Side-chain substitutions in a nanobody against a DUF3861 family protein

The starting design is a 118-residue nanobody that sits against a largely helical face of its target, a DUF3861 family protein from Pseudomonadota. All structures and outcomes here come from computation, and none from experiment.

Target sequence: MQMRQYRYRVTLEQLTDSHGVPTDRKPLQFEVGNHDDIISVVTWIRSRGDFSSQAEAAAFGVGLKLFGGAILANKDDPLLSSFLPQLYQFVKDFKAGSSDIQGKE

Starting nanobody: QVQLVQSGGGLVQAGGSLRLSCAASVRLNEAYFVGWYRQAPGKQRELVADISGDGSTKYADSGKGRFTISRDNAKNTVYLQMNRLKPEDTAVYYCHALNVPHMLDDAWGQGTQVTVSS

Residues are numbered sequentially along each chain, not by an antibody scheme. The binder's CDR3 loop makes most of the contacts. Its Met103 lies among target residues including Val41, Leu64 and Val91, its Leu98 and Val100 also meet Val91, and its Pro101 and His102 rest on target His35. Binder Glu30 and Asp106 form salt bridges with target Lys75 and Lys95, respectively. Each candidate is built on and compared with the template, the best design so far.

Problem. Weaker or stronger in prediction: the binder with Asn29 to Trp, Phe33 to Trp and Met103 to Ile?

Solution. Weaker. In the template, Asn29 has no steady contact, Phe33 lies against target Tyr88, Gln89 and Lys92, and Met103 occupies a largely nonpolar pocket. The candidate cannot be placed reliably on the target, so contacts cannot explain the loss. The template stays.

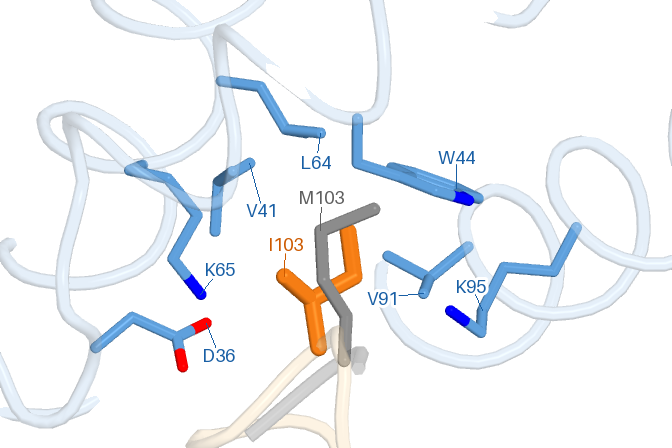
Met103 to Ile is shown with the old side chain gray, the new one orange, and target residues including Val41, Leu64 and Val91 blue. The close-ups each come from a single predicted structure, whose polar contacts are dashed; the discussion ignores those that don't recur across predictions.

Problem. In what direction, if any, would Glu30 to Tyr, Leu104 to Met and Asp106 to Ser move predicted binding?

Solution. Downward, and the template is unchanged. Both acids that pair with target lysines are removed, along with the leucine lying on target Ser40, Val41 and Trp44. Lost charge pairing is a plausible cause, but there is no dependable model of the complex.

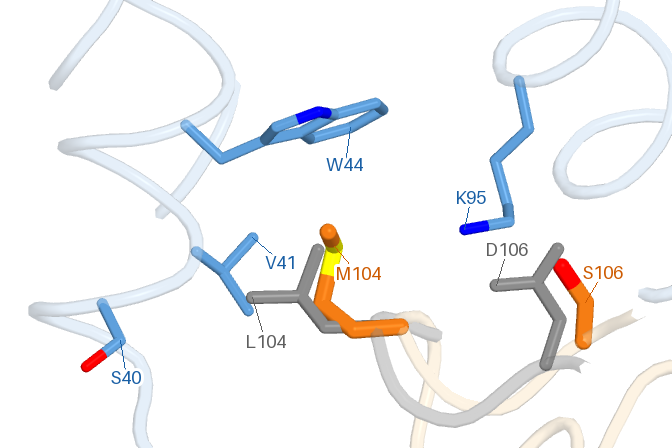
Leu104 to Met and Asp106 to Ser appear with target Ser40, Val41, Trp44 and Lys95.

Problem. Is the candidate with Asn29 to Trp, Val100 to Leu and His102 to Arg a gain, a loss or neutral for predicted binding?

Solution. A gain, and it becomes the template. Trp29 finds target Met1. The longer Leu100 keeps valine's contacts with target Tyr88 and Val91 and adds Leu84 and Leu87. Arg102 retains the hydrogen bond to the backbone of target His35, adds one to that of Arg4, and also meets Met3 and Asp36. Binder Met103 loses target Trp44 and Phe94, but greater reach elsewhere may outweigh this. No substitution can be credited alone.

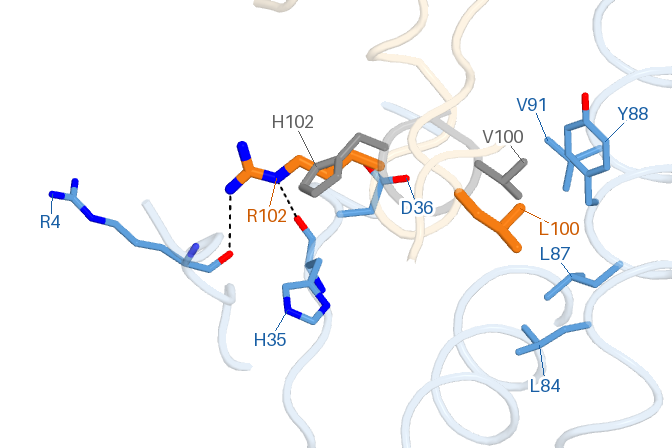
Val100 to Leu and His102 to Arg appear with target Arg4, His35, Leu84, Leu87 and Tyr88.

Problem. Is the binder with Glu30 to Gln and Phe33 to Met expected to be weaker or stronger?

Solution. Weaker, so neither is kept. Glu30 only grazes target Lys75 in this template, and Gln30 grazes Tyr88 instead. Met33 rests on target Tyr88 as Phe33 does. These contacts explain little, though losing a charge or an aromatic ring may matter.

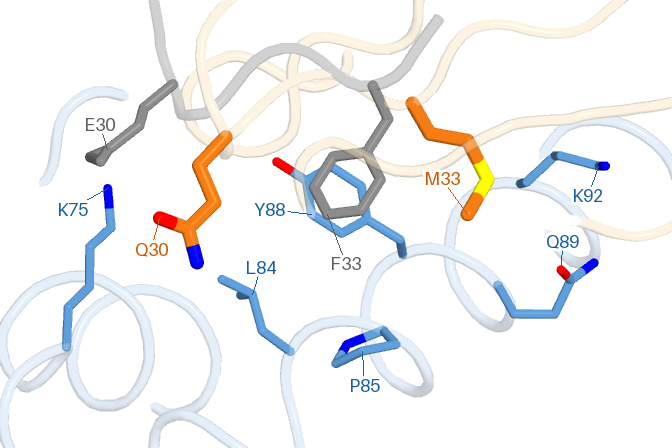
Glu30 to Gln and Phe33 to Met are drawn with target Lys75, Leu84 and Tyr88.

Problem. Which way, if any, would Pro101 to Ala move computed binding?

Solution. Upward, and Ala101 joins the template. Proline touches target Met3, His35 and Leu72. Of these, alanine keeps only His35, but it forms a backbone-to-backbone hydrogen bond with target Asp36. Proline lacks an amide hydrogen and restricts the chain, so freeing this backbone probably helps.

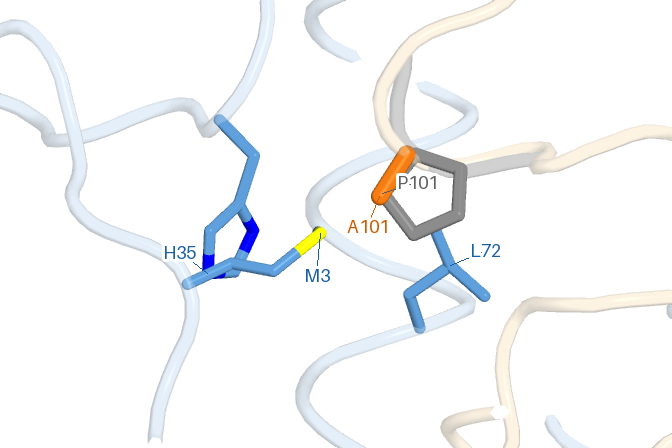
Pro101 to Ala is drawn with target Met3, His35 and Leu72.

Problem. Label the candidate with Phe33 to Trp and Met103 to Ile as gain, loss or neutral for predicted binding.

Solution. Gain, and both carry forward. Trp33 covers target Leu84, Pro85 and Tyr88, just as Phe33 does. Ile103 keeps the backbone hydrogen bonds to target Asp36 and Lys95 and stays against Val41, Lys65 and Val91, while giving up Leu64. A broader ring or a less flexible side chain may help, but the contacts do not settle it. With Trp29, these substitutions set the starting design back, so their effect appears to depend on the intervening CDR3 changes.

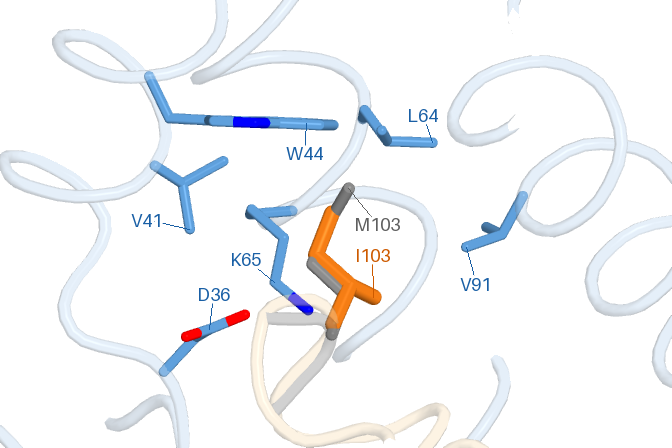
Met103 to Ile appears among target Asp36, Val41, Leu64, Lys65 and Val91.

Problem. Weaker or stronger, as modelled: the binder with Leu100 to Asp and Ile103 to Glu?

Solution. Far weaker, and the template stands. Leu100 lies on target Leu87, Tyr88 and Val91, and Ile103 on Val41, Lys65 and Val91. No trustworthy arrangement emerges for the candidate. Burying acids on this mostly nonpolar surface probably costs too much, despite the nearby lysines.

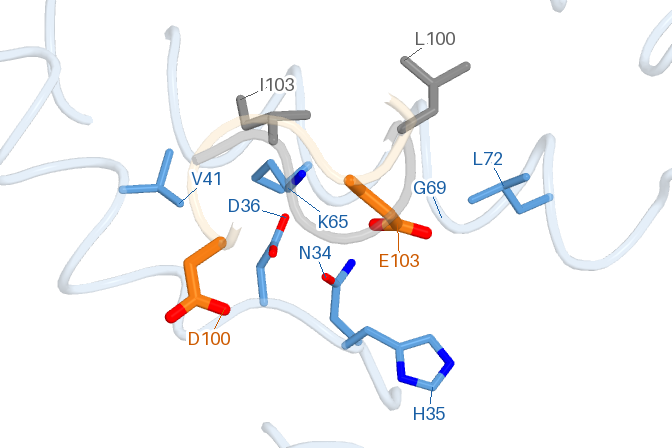
Leu100 to Asp and Ile103 to Glu are shown with target His35, Asp36, Val41 and Lys65.

Problem. In what direction, if any, would Trp29 to Phe, Leu98 to Val and Leu100 to Ile move predicted binding?

Solution. Sharply downward, so none is kept. Phe29 loses tryptophan's contact with target Met3. Val98 only brushes target Tyr88 and Val91, whereas leucine sits against both and Lys95. Ile100 adds target Leu72 and Leu84, which suggests, without proving, that the shortened side chains at 29 and 98 are responsible.

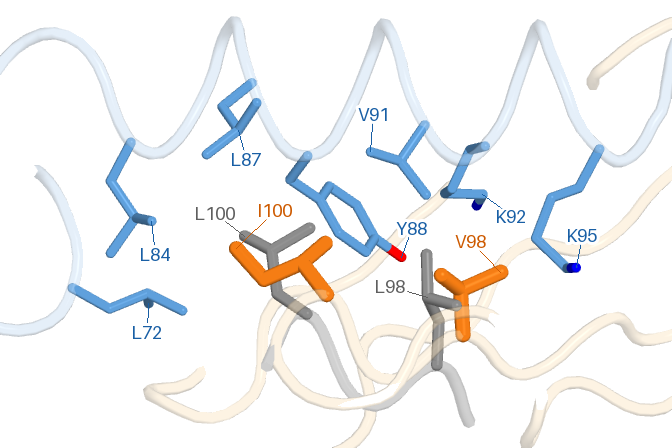
Leu98 to Val and Leu100 to Ile appear with target Leu72, Leu84, Tyr88 and Val91.

Problem. Gain, loss or neutral for computed binding: Leu100 to Met together with Ile103 to Trp?

Solution. A large loss, leaving the template as it is. Met100 trades target Leu87 for Lys92, and Trp103 adds contacts including Trp44, Leu64 and Phe94. However, the binder shifts: its Trp33 leaves target Leu84 and Pro85, and its Tyr37 loses a hydrogen bond to Lys92. The bulky ring may fit only at the expense of other contacts.

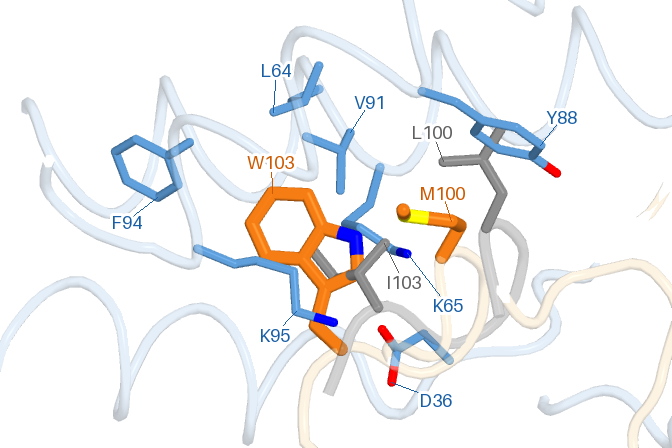
Leu100 to Met and Ile103 to Trp are drawn with target Leu64, Tyr88, Val91 and Phe94.

Problem. Is the binder with Asp50 to Asn and Leu98 to Trp predicted to be weaker or stronger?

Solution. Much weaker, and both are dropped. Position 50, in CDR2, has only marginal contact either way. Trp98 keeps target Tyr88 and Val91 but exchanges Lys95 for Lys92, while binder Trp33 comes off Leu84 and Pro85. Crowding at 98 is a plausible cause, though it is not tested alone.

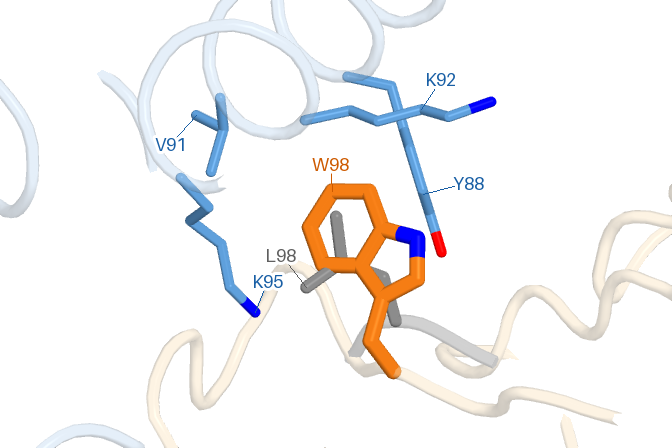
Leu98 to Trp is shown with target Tyr88, Val91, Lys92 and Lys95.

Problem. Which way, if any, would Ala31 to Ser move modelled binding?

Solution. Upward, and Ser31 enters the template. Alanine has no steady contact here, and serine merely skims target Met3, but binder Arg27 gains a hydrogen bond to the backbone of target Met1. The benefit may be indirect, with the small polar residue helping to position CDR1.

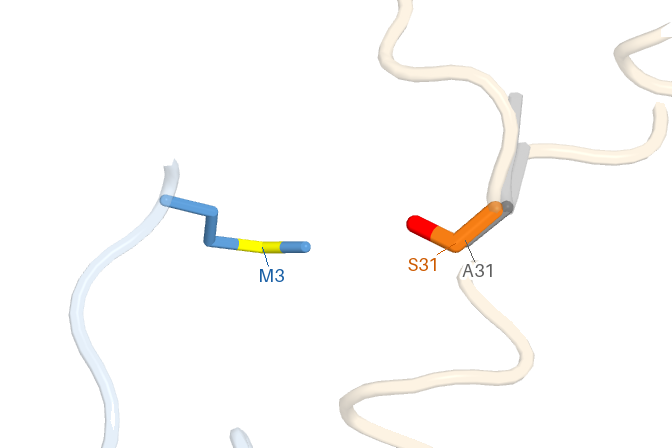
Ala31 to Ser appears with target Met3.

Problem. Label the Leu98 to Ala candidate as gain, loss or neutral for predicted binding.

Solution. A large loss, so Leu98 stays. Leucine spans target Tyr88, Val91, Lys92 and Lys95, whereas alanine scarcely reaches Tyr88. Binder Arg27 also loses its bond to Met1. A methyl group seems too short to cover this patch, where the lysines' carbon chains offer nonpolar surface too.

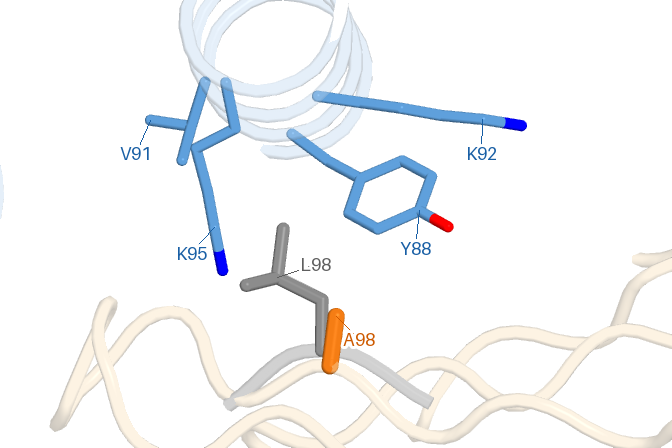
Leu98 to Ala is drawn with target Tyr88, Val91, Lys92 and Lys95.

Problem. Weaker or stronger in prediction: the binder with Arg102 to Leu?

Solution. Weaker, and Arg102 remains. Leucine keeps only target Asp36, losing Met3, His35 and the hydrogen bond to the His35 backbone. This site appears to suit a long side chain that can donate hydrogen bonds.

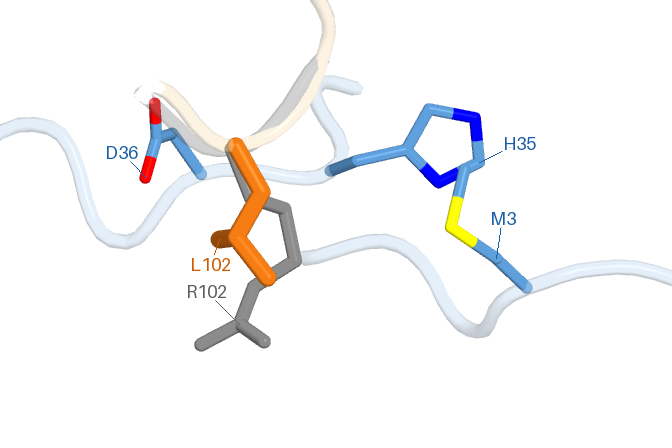
Arg102 to Leu appears with target Met3, His35 and Asp36.

Problem. In what direction, if any, would Leu100 to Phe move computed binding?

Solution. Steeply downward, so the template keeps leucine. Phe100 holds target Tyr88 and Val91 and gains a backbone hydrogen bond to Lys65, but misses Leu87. Binder Ala101 loses its own bond to Lys65, Tyr37 its bond to Lys92, and Leu98 its contact with Tyr88. The rigid ring probably unsettles its neighbours.

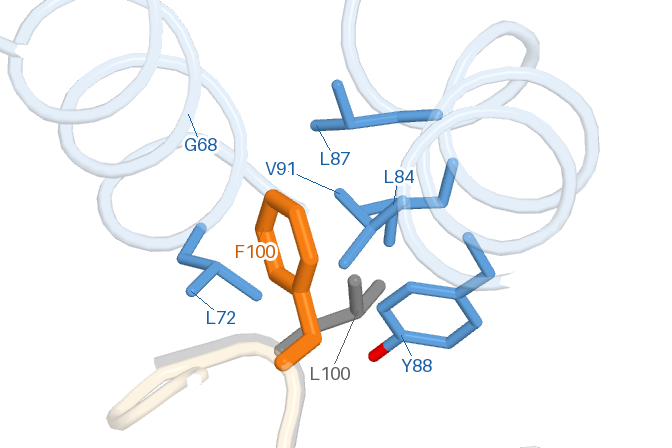
Leu100 to Phe is shown among target Leu72, Leu84, Leu87, Tyr88 and Val91.

Problem. Is Asn99 to Asp a gain, a loss or neutral for expected binding?

Solution. A loss, and Asn99 is retained. Its faint contact with target Met3 disappears, as do the hydrogen bonds from binder Arg27 and Arg102 to the target backbone. The new negative charge may draw those arginines away.

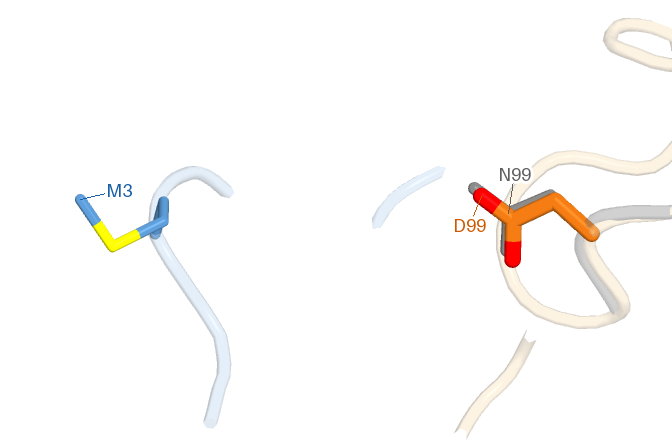
Asn99 to Asp is drawn with target Met3.

Problem. Weaker or stronger, as modelled: the binder with Trp33 to Phe, Asp50 to Phe and Ile103 to Leu?

Solution. Far weaker, and none carries forward. Phe33 loses target Pro85, and Phe50 lacks the contact that Asp50 now makes with Tyr88. Leu103 gains packing against target Trp44, Leu64 and Lys95 but leaves Lys65, while binder Leu104 leaves Val41. The loss cannot be assigned to one substitution.

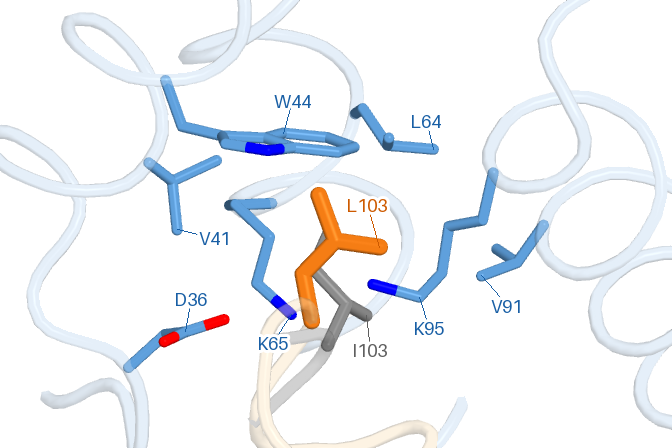
Ile103 to Leu appears with target Val41, Trp44, Leu64 and Lys65.

Problem. Which way, if any, would Asp106 to Trp move predicted binding?

Solution. Far downward, so Asp106 stays. Tryptophan still lies against target Lys95 but cannot form the salt bridge. Binder Trp33 also leaves target Leu84 and Pro85, and Tyr37 loses its bond to Lys92. Both the missing charge and the added bulk may contribute.

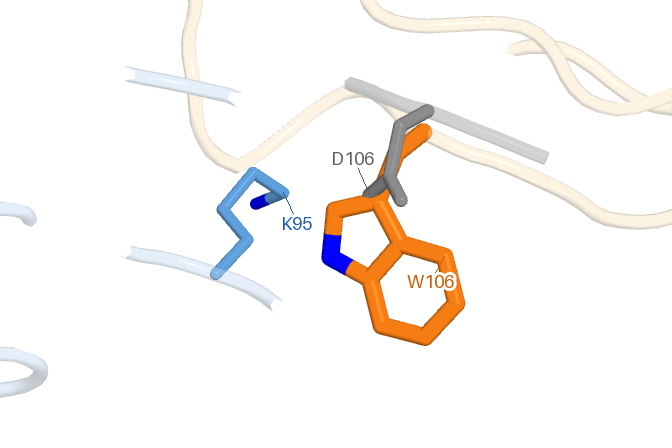
Asp106 to Trp is shown with target Lys95.

The best design carries Asn29 to Trp, Ala31 to Ser, Phe33 to Trp, Val100 to Leu, Pro101 to Ala, His102 to Arg and Met103 to Ile. It is predicted to bind far better than the start, and its interface is modelled with confidence.

Final sequence: QVQLVQSGGGLVQAGGSLRLSCAASVRLWESYWVGWYRQAPGKQRELVADISGDGSTKYADSGKGRFTISRDNAKNTVYLQMNRLKPEDTAVYYCHALNLARILDDAWGQGTQVTVSS

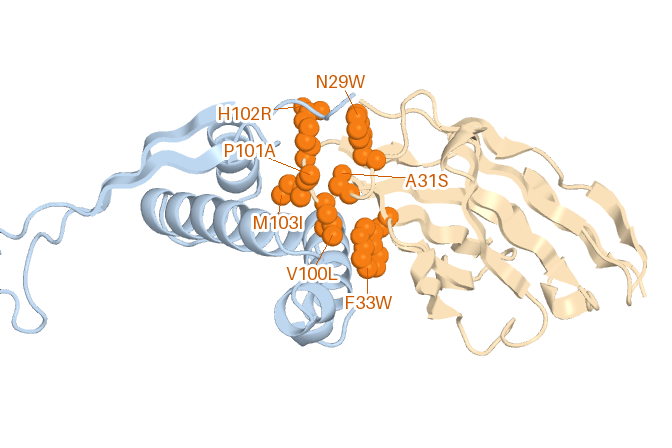
The whole final complex shows the target in pale blue, the binder in pale orange, and side chains that differ from the start as orange spheres.

The predictions favor a binder with medium-sized aliphatic side chains at the centre of CDR3: Leu98 and Leu100 around target Tyr88 and Val91, Ile103 against Val41 and Lys65, and Leu104 against Val41 and Trp44. Around this core they favor polar contacts, with the backbone of Ala101 bonding to target Asp36, Arg102 to the backbone of His35, Asp106 to Lys95 and framework Tyr37 to Lys92. In CDR1, the favored design has a small polar Ser31, Glu30 paired with target Lys75, Trp29 on the target's N-terminus, and Trp33 across Leu84, Pro85 and Tyr88, although neither tryptophan is tested alone.

The predictions disfavor shortening binder Leu98 to alanine, or placing phenylalanine at 100, aspartate at 99, leucine at 102 or tryptophan at 106. Combined substitutions also argue against acids at 100 and 103 and tryptophan at 98 or 103. Extra contacts at one position are a poor bargain in these models when Trp33 or Tyr37 loses its hold on the target.